# Reading a minibinder interface on a DUF1492 protein

The target is a DUF1492 domain-containing protein from Megasphaera elsdenii, possibly just one domain of it.

Target sequence: MSEAEEYLNTIRRLDARLRVKEHERKRLEDDICSLSAIDYSNSHVAGGKPLDISDKIARLDDIIRRANEEWDAFIDRRAEAASLIEQIEDPDQRDVLMGYYVWCFSWADVMADIGVGKTKLFELKRDAMAHFEVIYAKNAAFLKLRTQTDKDELERNGAN

The site is mostly helical. It runs from target I57, L60 and I64 past W71 to W103 and F105, with charged residues such as R19, R25 and R78 alongside.

The binder has 64 residues and contacts the site mainly through two helices.

Starting sequence: MSEMKGMTVEQLIEYLRMGSEYLDKQIEILDEGKKTGDEDEVIRKLKELKEEYKKEREEFLKKV

Predicted starting complex, target first:
């Protein structure tokens, strides 16, 4: 896998990570909502709250804060990649890369959207990537650092 | 964690709800953008939402 393809693939990994974190966030919100409703009626009498709900609140804050940071990186990278892809002259080649790497569609969805079969899709992807590699090479040191930053962020959050 | 200090339980729940709603709205904008493929419109909407959230969050924190 070329460095240029790795740069684009990392955007797909950021998207996938955000989707997983959305599920975790929603589950924890449901837990806190249930506990908060019970604790609301009891906490005025008891004078304190269970350690469990306090831990869950702190954890939810951490998830939201980290998700905001990851979201910012994802949106910035999508916009950066889109501006690079836009330099490709062939609109079908642009559509292939935009659909798969920026919009994170499946290859099946990209084929349906463009109206091409598997053989033509492979040809378009090959040619699009060749053109993108030239564009990438003009700023390779900078874009390689972007890829590494995003990979480090993905590993940091994945270590949990 | 630092921003949660000094909040009542009610304020903490509201604060977290604001952040969660912000994330939900960002996802909704992206998913709607997939239907049209209009990346420029997605970028514009996300920028507007971010500014609205920053203002809302700042006003909330002033009351804490």
């Amino acid at each position: 896998m070329s460095e240029a393809e790795e740069y684009l693939n990392t955007i797909r990994r950021l998207d996938a990570r955000l989707r997983v974190k959305e599920h975790e966030r929603k589950r924890l919100e449901d837990d806190i909502c249930s506990l908060s409703a019970i604790d609301y009626s009891n906490s005025h009498v008891a004078g304190g709250k269970p350690l469990d709900i306090s831990d869950k609140i702190a954890r939810l804050d951490d998830i939201i804060r980290r998700a905001n940071e990851e979201w910012d990186a994802f949106i910035d990278r999508r916009a950066e990649a889109a501006s690079l892809i836009e330099q490709i002259e062939d609109p079908d080649q642009r559509d292939v890369l935009m659909g798969y790497y920026v919009w994170c569609f499946s290859w099946a969805d990209v084929m349906a959207d463009i109206g091409v079969g598997k053989t033509k899709l492979f040809e378009l992807k090959r040619d699009a990537m060749a053109h993108f590699e030239v564009i990438y090479a003009k700023n390779a040191a900078f874009l390689k650092l972007r890829t590494q930053t995003d990979k480090d962020e993905l590993e940091r959050n994945g270590a949990n | 964690m630092s921003e949660m200090k000094g909040m009542t339980v009610e304020q903490l729940i509201e604060y977290l709800r604001m952040g969660s709603e912000y994330l939900d709205k960002q996802i909704e904008i992206l998913d709607e953008g997939k239907k049209t493929g209009d990346e420029d419109e997605v970028i514009r909407k996300l920028k507007e939402l971010k500014e609205e959230y920053k203002k809302e969050r700042e006003e909330f924190l002033k009351k804490v």

All structures and binding effects here are predicted, and none is measured. Substitutions are always in the binder, and each candidate is built on and compared with the working design, the best so far.

## 1. L16F

Q: Binder L16, in the first helix, rests on target I57, L60, D61 and I64. What does L16F do?

A: It ranks worse. F16 loses target I64, and binder S20 loses a hydrogen bond to target R25. The rigid ring probably fits this patch less well.

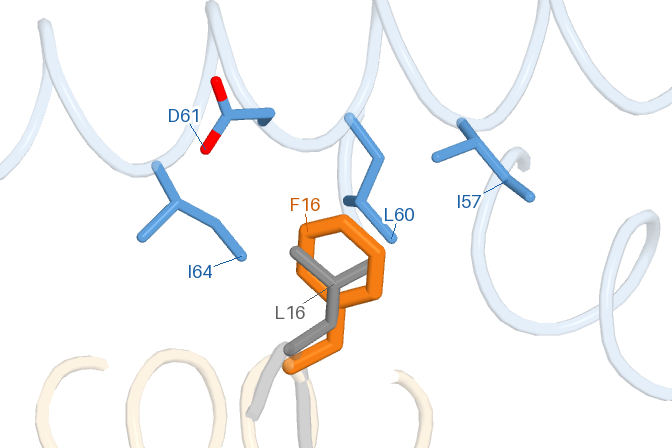
L16F near target I57, L60, D61 and I64, with the old side chain gray, the new one orange and target residues blue. Each close-up shows one of several predicted models, with close polar atoms joined by dashes; some don't hold up in repeat predictions, and the text doesn't count them.

## 2. E39H

Q: Binder E39, in the second helix, forms a salt bridge with target R78. How does E39H compare?

A: It is predicted to be neutral and is not kept. H39 hydrogen-bonds to target R78 and touches M98, V102 and W103, perhaps offsetting the lost charge pair.

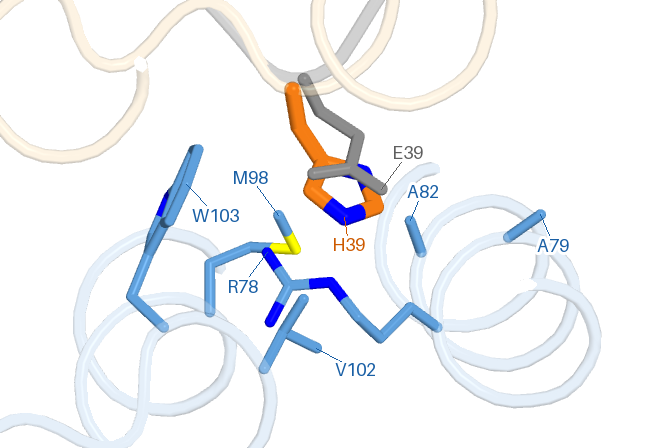
E39H near target R78, M98, V102 and W103.

## 3. L30D

Q: Binder L30, in the first helix, lies against target W71 and F74. What follows from L30D?

A: Predicted affinity increases, and this becomes the working design. D30 retains target W71 and forms salt bridges with R19 and R78, which likely outweigh the lost hydrophobic contact.

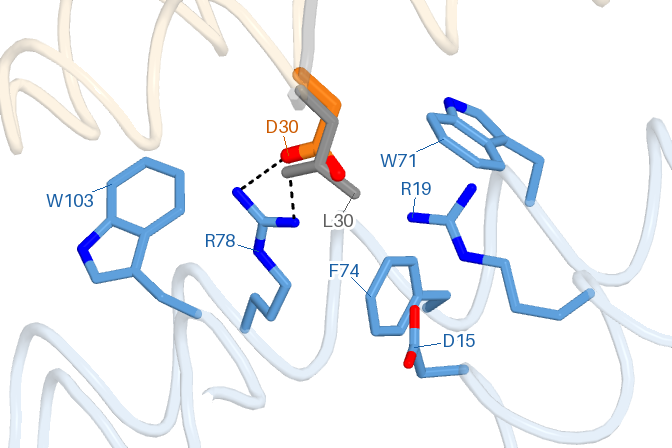
L30D near target R19, W71, F74 and R78.

## 4. L16K + L23I + Q26S + I27L

Q: Binder L16 sits by target I57, L23 by I64 and A67, and Q26 and I27 by W71. How does L16K + L23I + Q26S + I27L fare?

A: It ranks far worse, and no reliable binding arrangement emerges. Lysine at a hydrophobic patch may be costly, but no substitution is isolated.

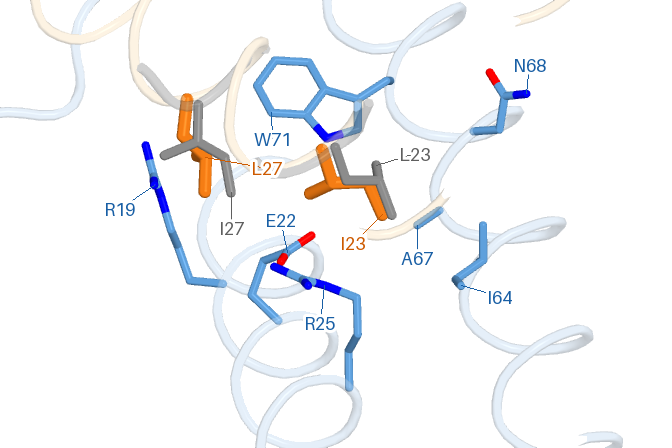
L23I + I27L near target E22, R25, I64 and W71.

## 5. I13F + L23W + I27G + D30E

Q: Binder I13 grazes target S36, L23 meets I64, I27 meets E22 and W71, and D30 pairs with R19 and R78. What about I13F + L23W + I27G + D30E?

A: Computed binding goes down sharply. F13 and W23 find new contacts, but G27 holds none steadily and E30 keeps only target R78. Glycine may also weaken the helix.

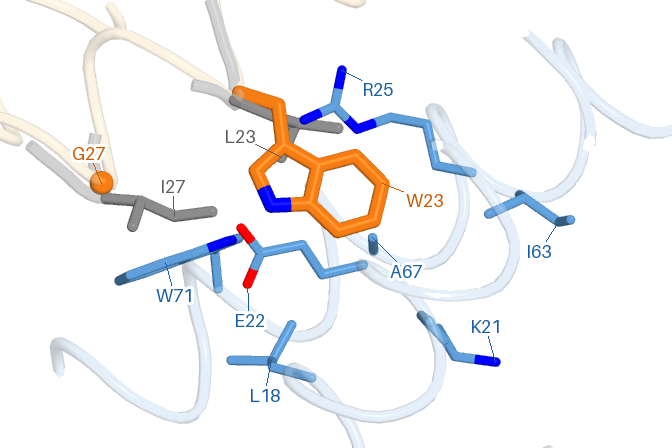
L23W + I27G near target K21, E22, R25 and W71.

## 6. Q26E

Q: Binder Q26 leans on target W71. Does Q26E matter?

A: The ranking is about the same, so Q26 stays. E26 still touches target W71 but approaches the like-charged D72, apparently at little net cost.

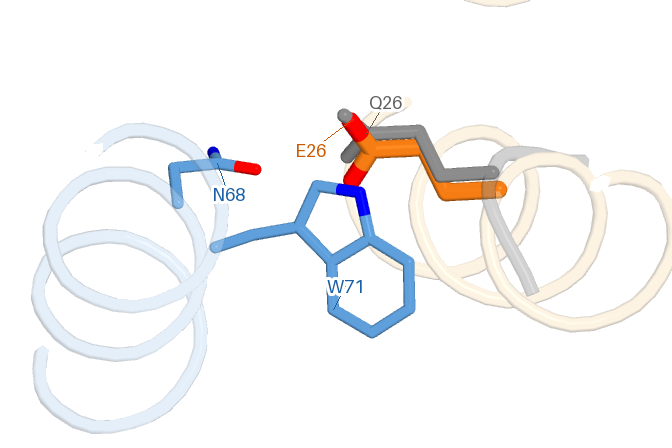
Q26E near target N68 and W71.

## 7. M1D + D30W + K34F + E39V

Q: Binder M1 brushes target D61 and R65, D30 and E39 pair with R78, and K34 lies on W103 and F105. How does M1D + D30W + K34F + E39V rank?

A: Worse. W30, F34 and V39 all touch target W103, but the salt bridges from positions 30 and 39 vanish, and D1 nears target D61. Either electrostatic change could contribute.

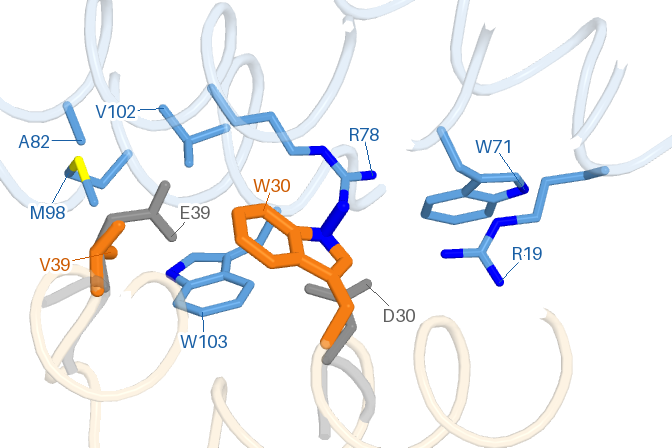
D30W + E39V near target R78, M98, V102 and W103.

## 8. L23R

Q: Binder L23 nestles among target R25, I64, A67 and N68. What is the effect of L23R?

A: It is predicted to be strongly deleterious. R23 hydrogen-bonds to target N68 and the A67 backbone but loses I64. A positive charge beside target R25 probably suits this partly hydrophobic spot poorly.

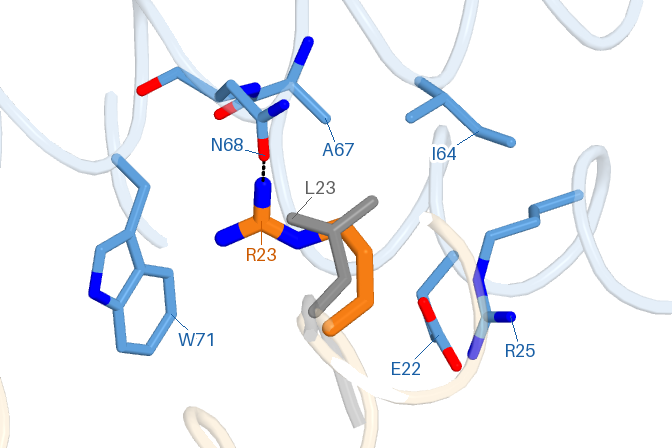
L23R near target R25, I64, A67 and N68.

## 9. V9D + L16Q + S20E + L23Y

Q: Binder V9 skims target K49, L16 and L23 cover the stretch from I57 to N68, and S20 hydrogen-bonds to R25 and E29. What does V9D + L16Q + S20E + L23Y do?

A: Predicted affinity decreases steeply. Q16 keeps only target L60, E20 pairs with R25 but nears E29, and Y23 leaves I64. Reduced packing and repulsion may both count.

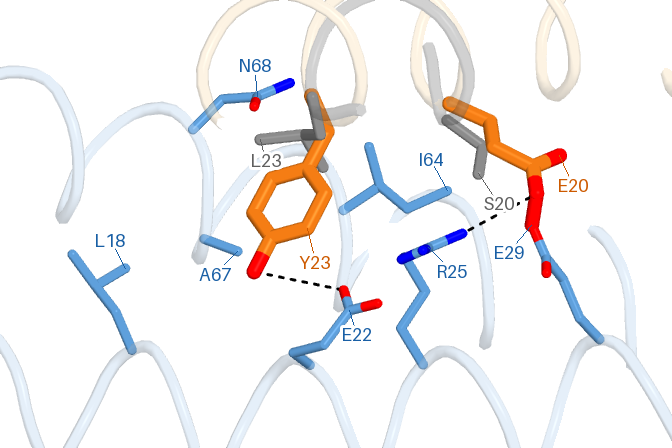
L23Y + S20E near target E22, R25, E29 and I64.

## 10. I43A

Q: Binder I43, in the second helix, touches target A79. How does I43A compare?

A: It is inferior by the score. A43 makes no lasting target contact, suggesting that alanine is too short here.

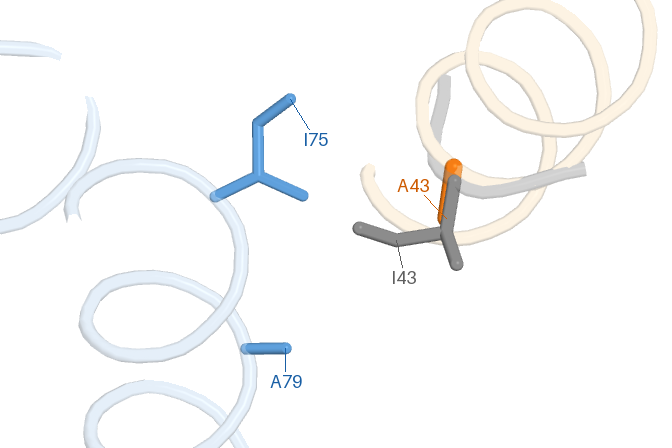
I43A near target I75 and A79.

## 11. I13L + L16Y + L23N + D24N

Q: Binder I13 grazes target S36, L16 meets I57 and D61, L23 meets I64 and A67, and D24 pairs with R25 and K26. What follows from I13L + L16Y + L23N + D24N?

A: Computed binding goes down. L13 and Y16 touch target I57, but N23 gives up I64 and A67, and N24 trades two salt bridges for a hydrogen bond. Both losses plausibly contribute.

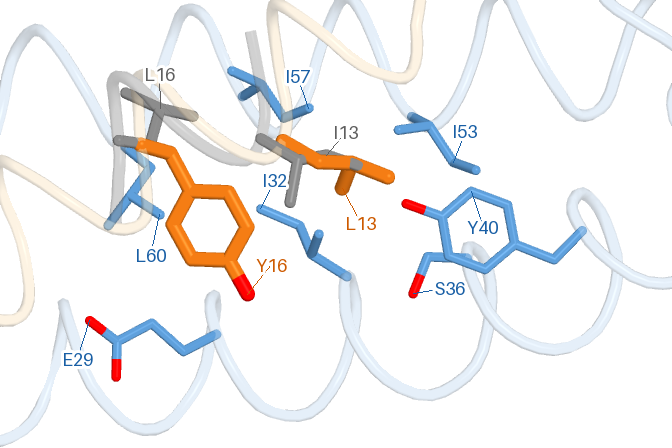
L16Y + I13L near target I32, I57 and L60.

## 12. E39L

Q: Binder E39 pairs with target R78 and now also touches W103. What about E39L?

A: It is superior by the score and joins L30D in the working design. L39 lies against target R78 and W103. Leucine probably suits the nonpolar surroundings, while binder D30 can still supply a charge partner for R78.

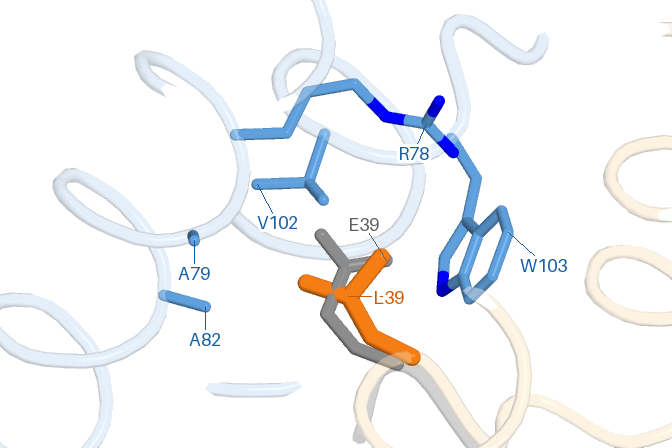
E39L near target R78, V102 and W103.

## 13. L16Y

Q: Binder L16 contacts target I57, L60, D61 and I64. What does L16Y do alone?

A: Predicted affinity decreases. Y16 reaches target I32 but leaves D61 and I64. As with phenylalanine, the ring seems a poorer fit than leucine.

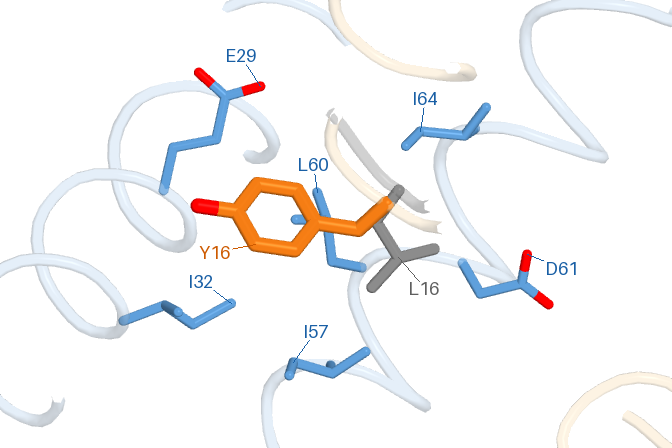
L16Y near target I32, I57, L60 and I64.

## 14. E10Y

Q: Binder E10, in the first helix, has no consistent target contact. Does E10Y matter?

A: It ranks far worse. Y10 makes no lasting contact either, yet the binder shifts and its D24 loses the salt bridge to target K26. Local contacts do not explain this.

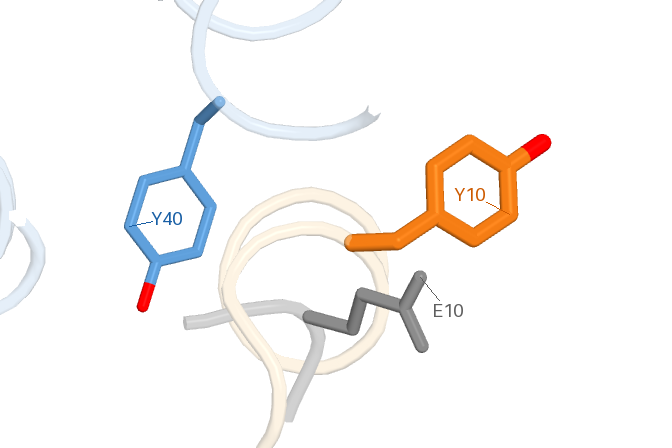
E10Y with target Y40.

## 15. S20E

Q: Binder S20 hydrogen-bonds to target R25 and E29. How does S20E fare alone?

A: Computed binding falls steeply. E20 forms a salt bridge with target R25 but presses against E29. Repulsion and extra bulk likely outweigh the new pair.

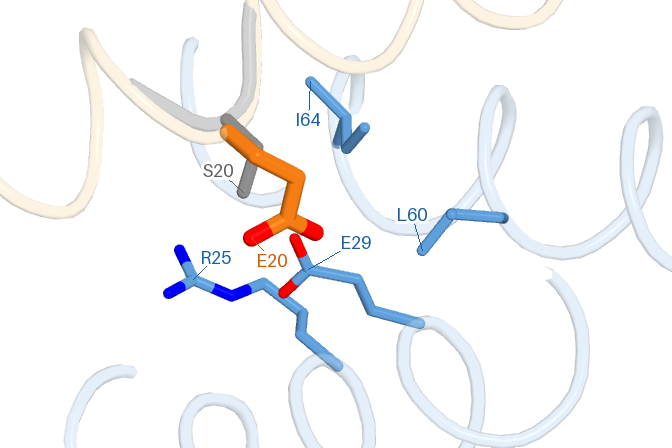
S20E near target R25, E29 and I64.

## 16. M1S + L23M + Q26L + I27F

Q: Binder M1 brushes target D61 and R65, L23 sits by I64 and A67, and Q26 and I27 touch W71. How does M1S + L23M + Q26L + I27F compare?

A: It is predicted to be beneficial, and all four substitutions enter the working design. S1 hydrogen-bonds to target D61, M23 keeps R25, A67 and N68, L26 retains W71, and F27 adds L18 and R19. Broader packing may help, though no single substitution can take the credit.

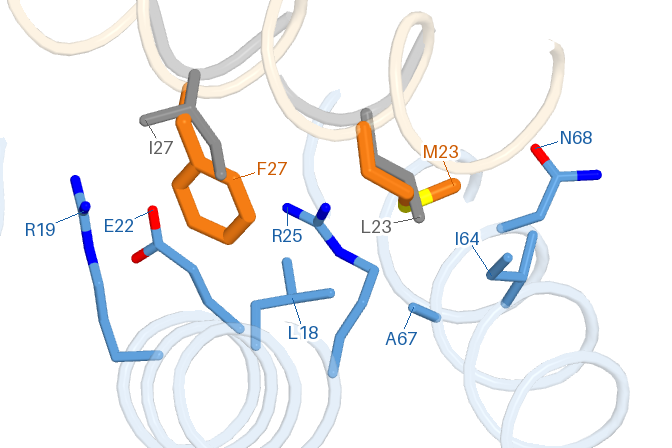
L23M + I27F near target L18, R19, E22, R25 and A67.

## 17. D38F

Q: Binder D38, in the loop between the helices, only skims target W103. What is the effect of D38F?

A: It is far inferior by the score, with no dependable model of the complex. Aspartate might stabilize the start of the second helix, but the contacts offer no explanation.

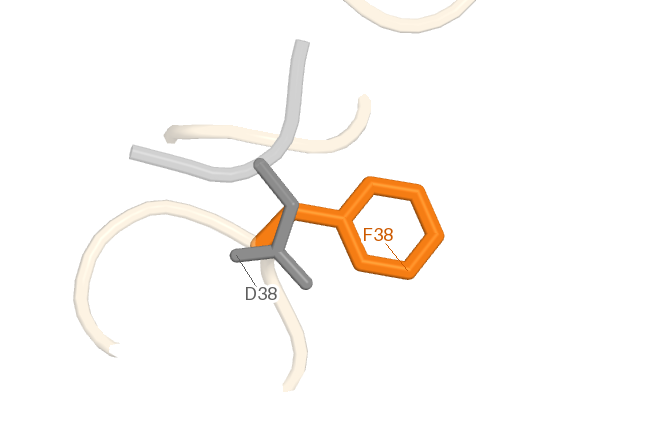
D38F, with no target residue close enough to draw.

## 18. S20D + M23R + G33Y + K50H

Q: Binder S20 bonds to target R25 and E29, M23 meets A67, G33 grazes W103, and K50 pairs with D72. What does S20D + M23R + G33Y + K50H do?

A: It ranks far worse, and the binder's placement is uncertain. The charges at 20 and 23 echo candidates 15 and 8, though the cause cannot be isolated.

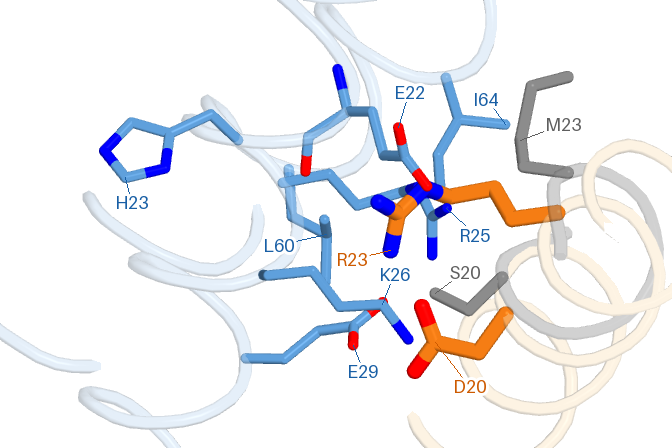
M23R + S20D laid onto the earlier design's pose, near target R25, E29 and I64.

## 19. K34E

Q: Binder K34 rests on target W103 and F105, near the like-charged R19. How does K34E rank?

A: About the same, so K34 remains. E34 keeps both aromatic contacts and forms a salt bridge with target R19. That brings no clear gain, perhaps because binder D31 already pairs with R19.

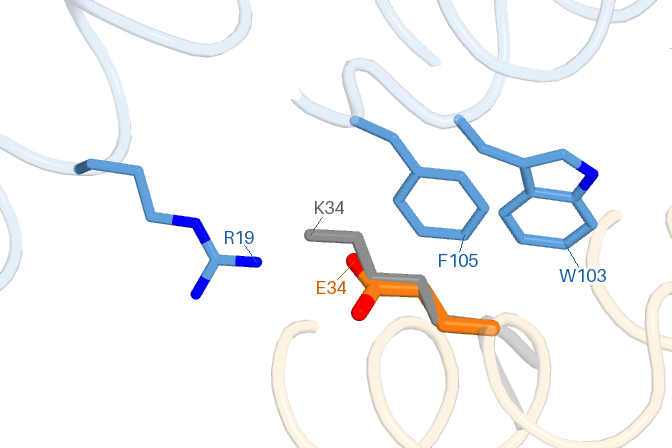
K34E near target R19, W103 and F105.

## What this target wants

The best design is candidate 16, which carries M1S + L23M + Q26L + I27F + L30D + E39L. It ranks far better than the start, and its interface is predicted with confidence.

Final sequence: SSEMKGMTVEQLIEYLRMGSEYMDKLFEIDDEGKKTGDLDEVIRKLKELKEEYKKEREEFLKKV

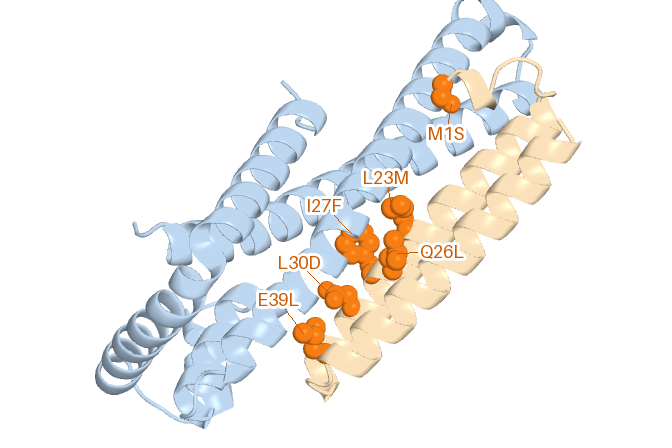
The final complex, with the target pale blue, the binder pale orange and side chains that differ from the start as orange spheres.

Along the binder's first helix, the predictions favor leucine at 16 against target I57 and L60, a small polar serine at 20 between target R25 and E29, and leucine or methionine at 23. Aspartate at 30 is favored near target R78, while binder D24 pairs with target R25 and K26, and binder D31 with target R19. Binder S1, L26 and F27 are supported only as a group with M23.

On the second helix, the predictions favor leucine at 39 by target W103 and isoleucine over alanine at 43. Binder K50 keeps its salt bridge with target D72.

The predictions disfavor aromatic rings at binder 16, glutamate at 20 and arginine at 23. E10Y and D38F also call for caution, since even positions with little target contact can carry a large predicted cost.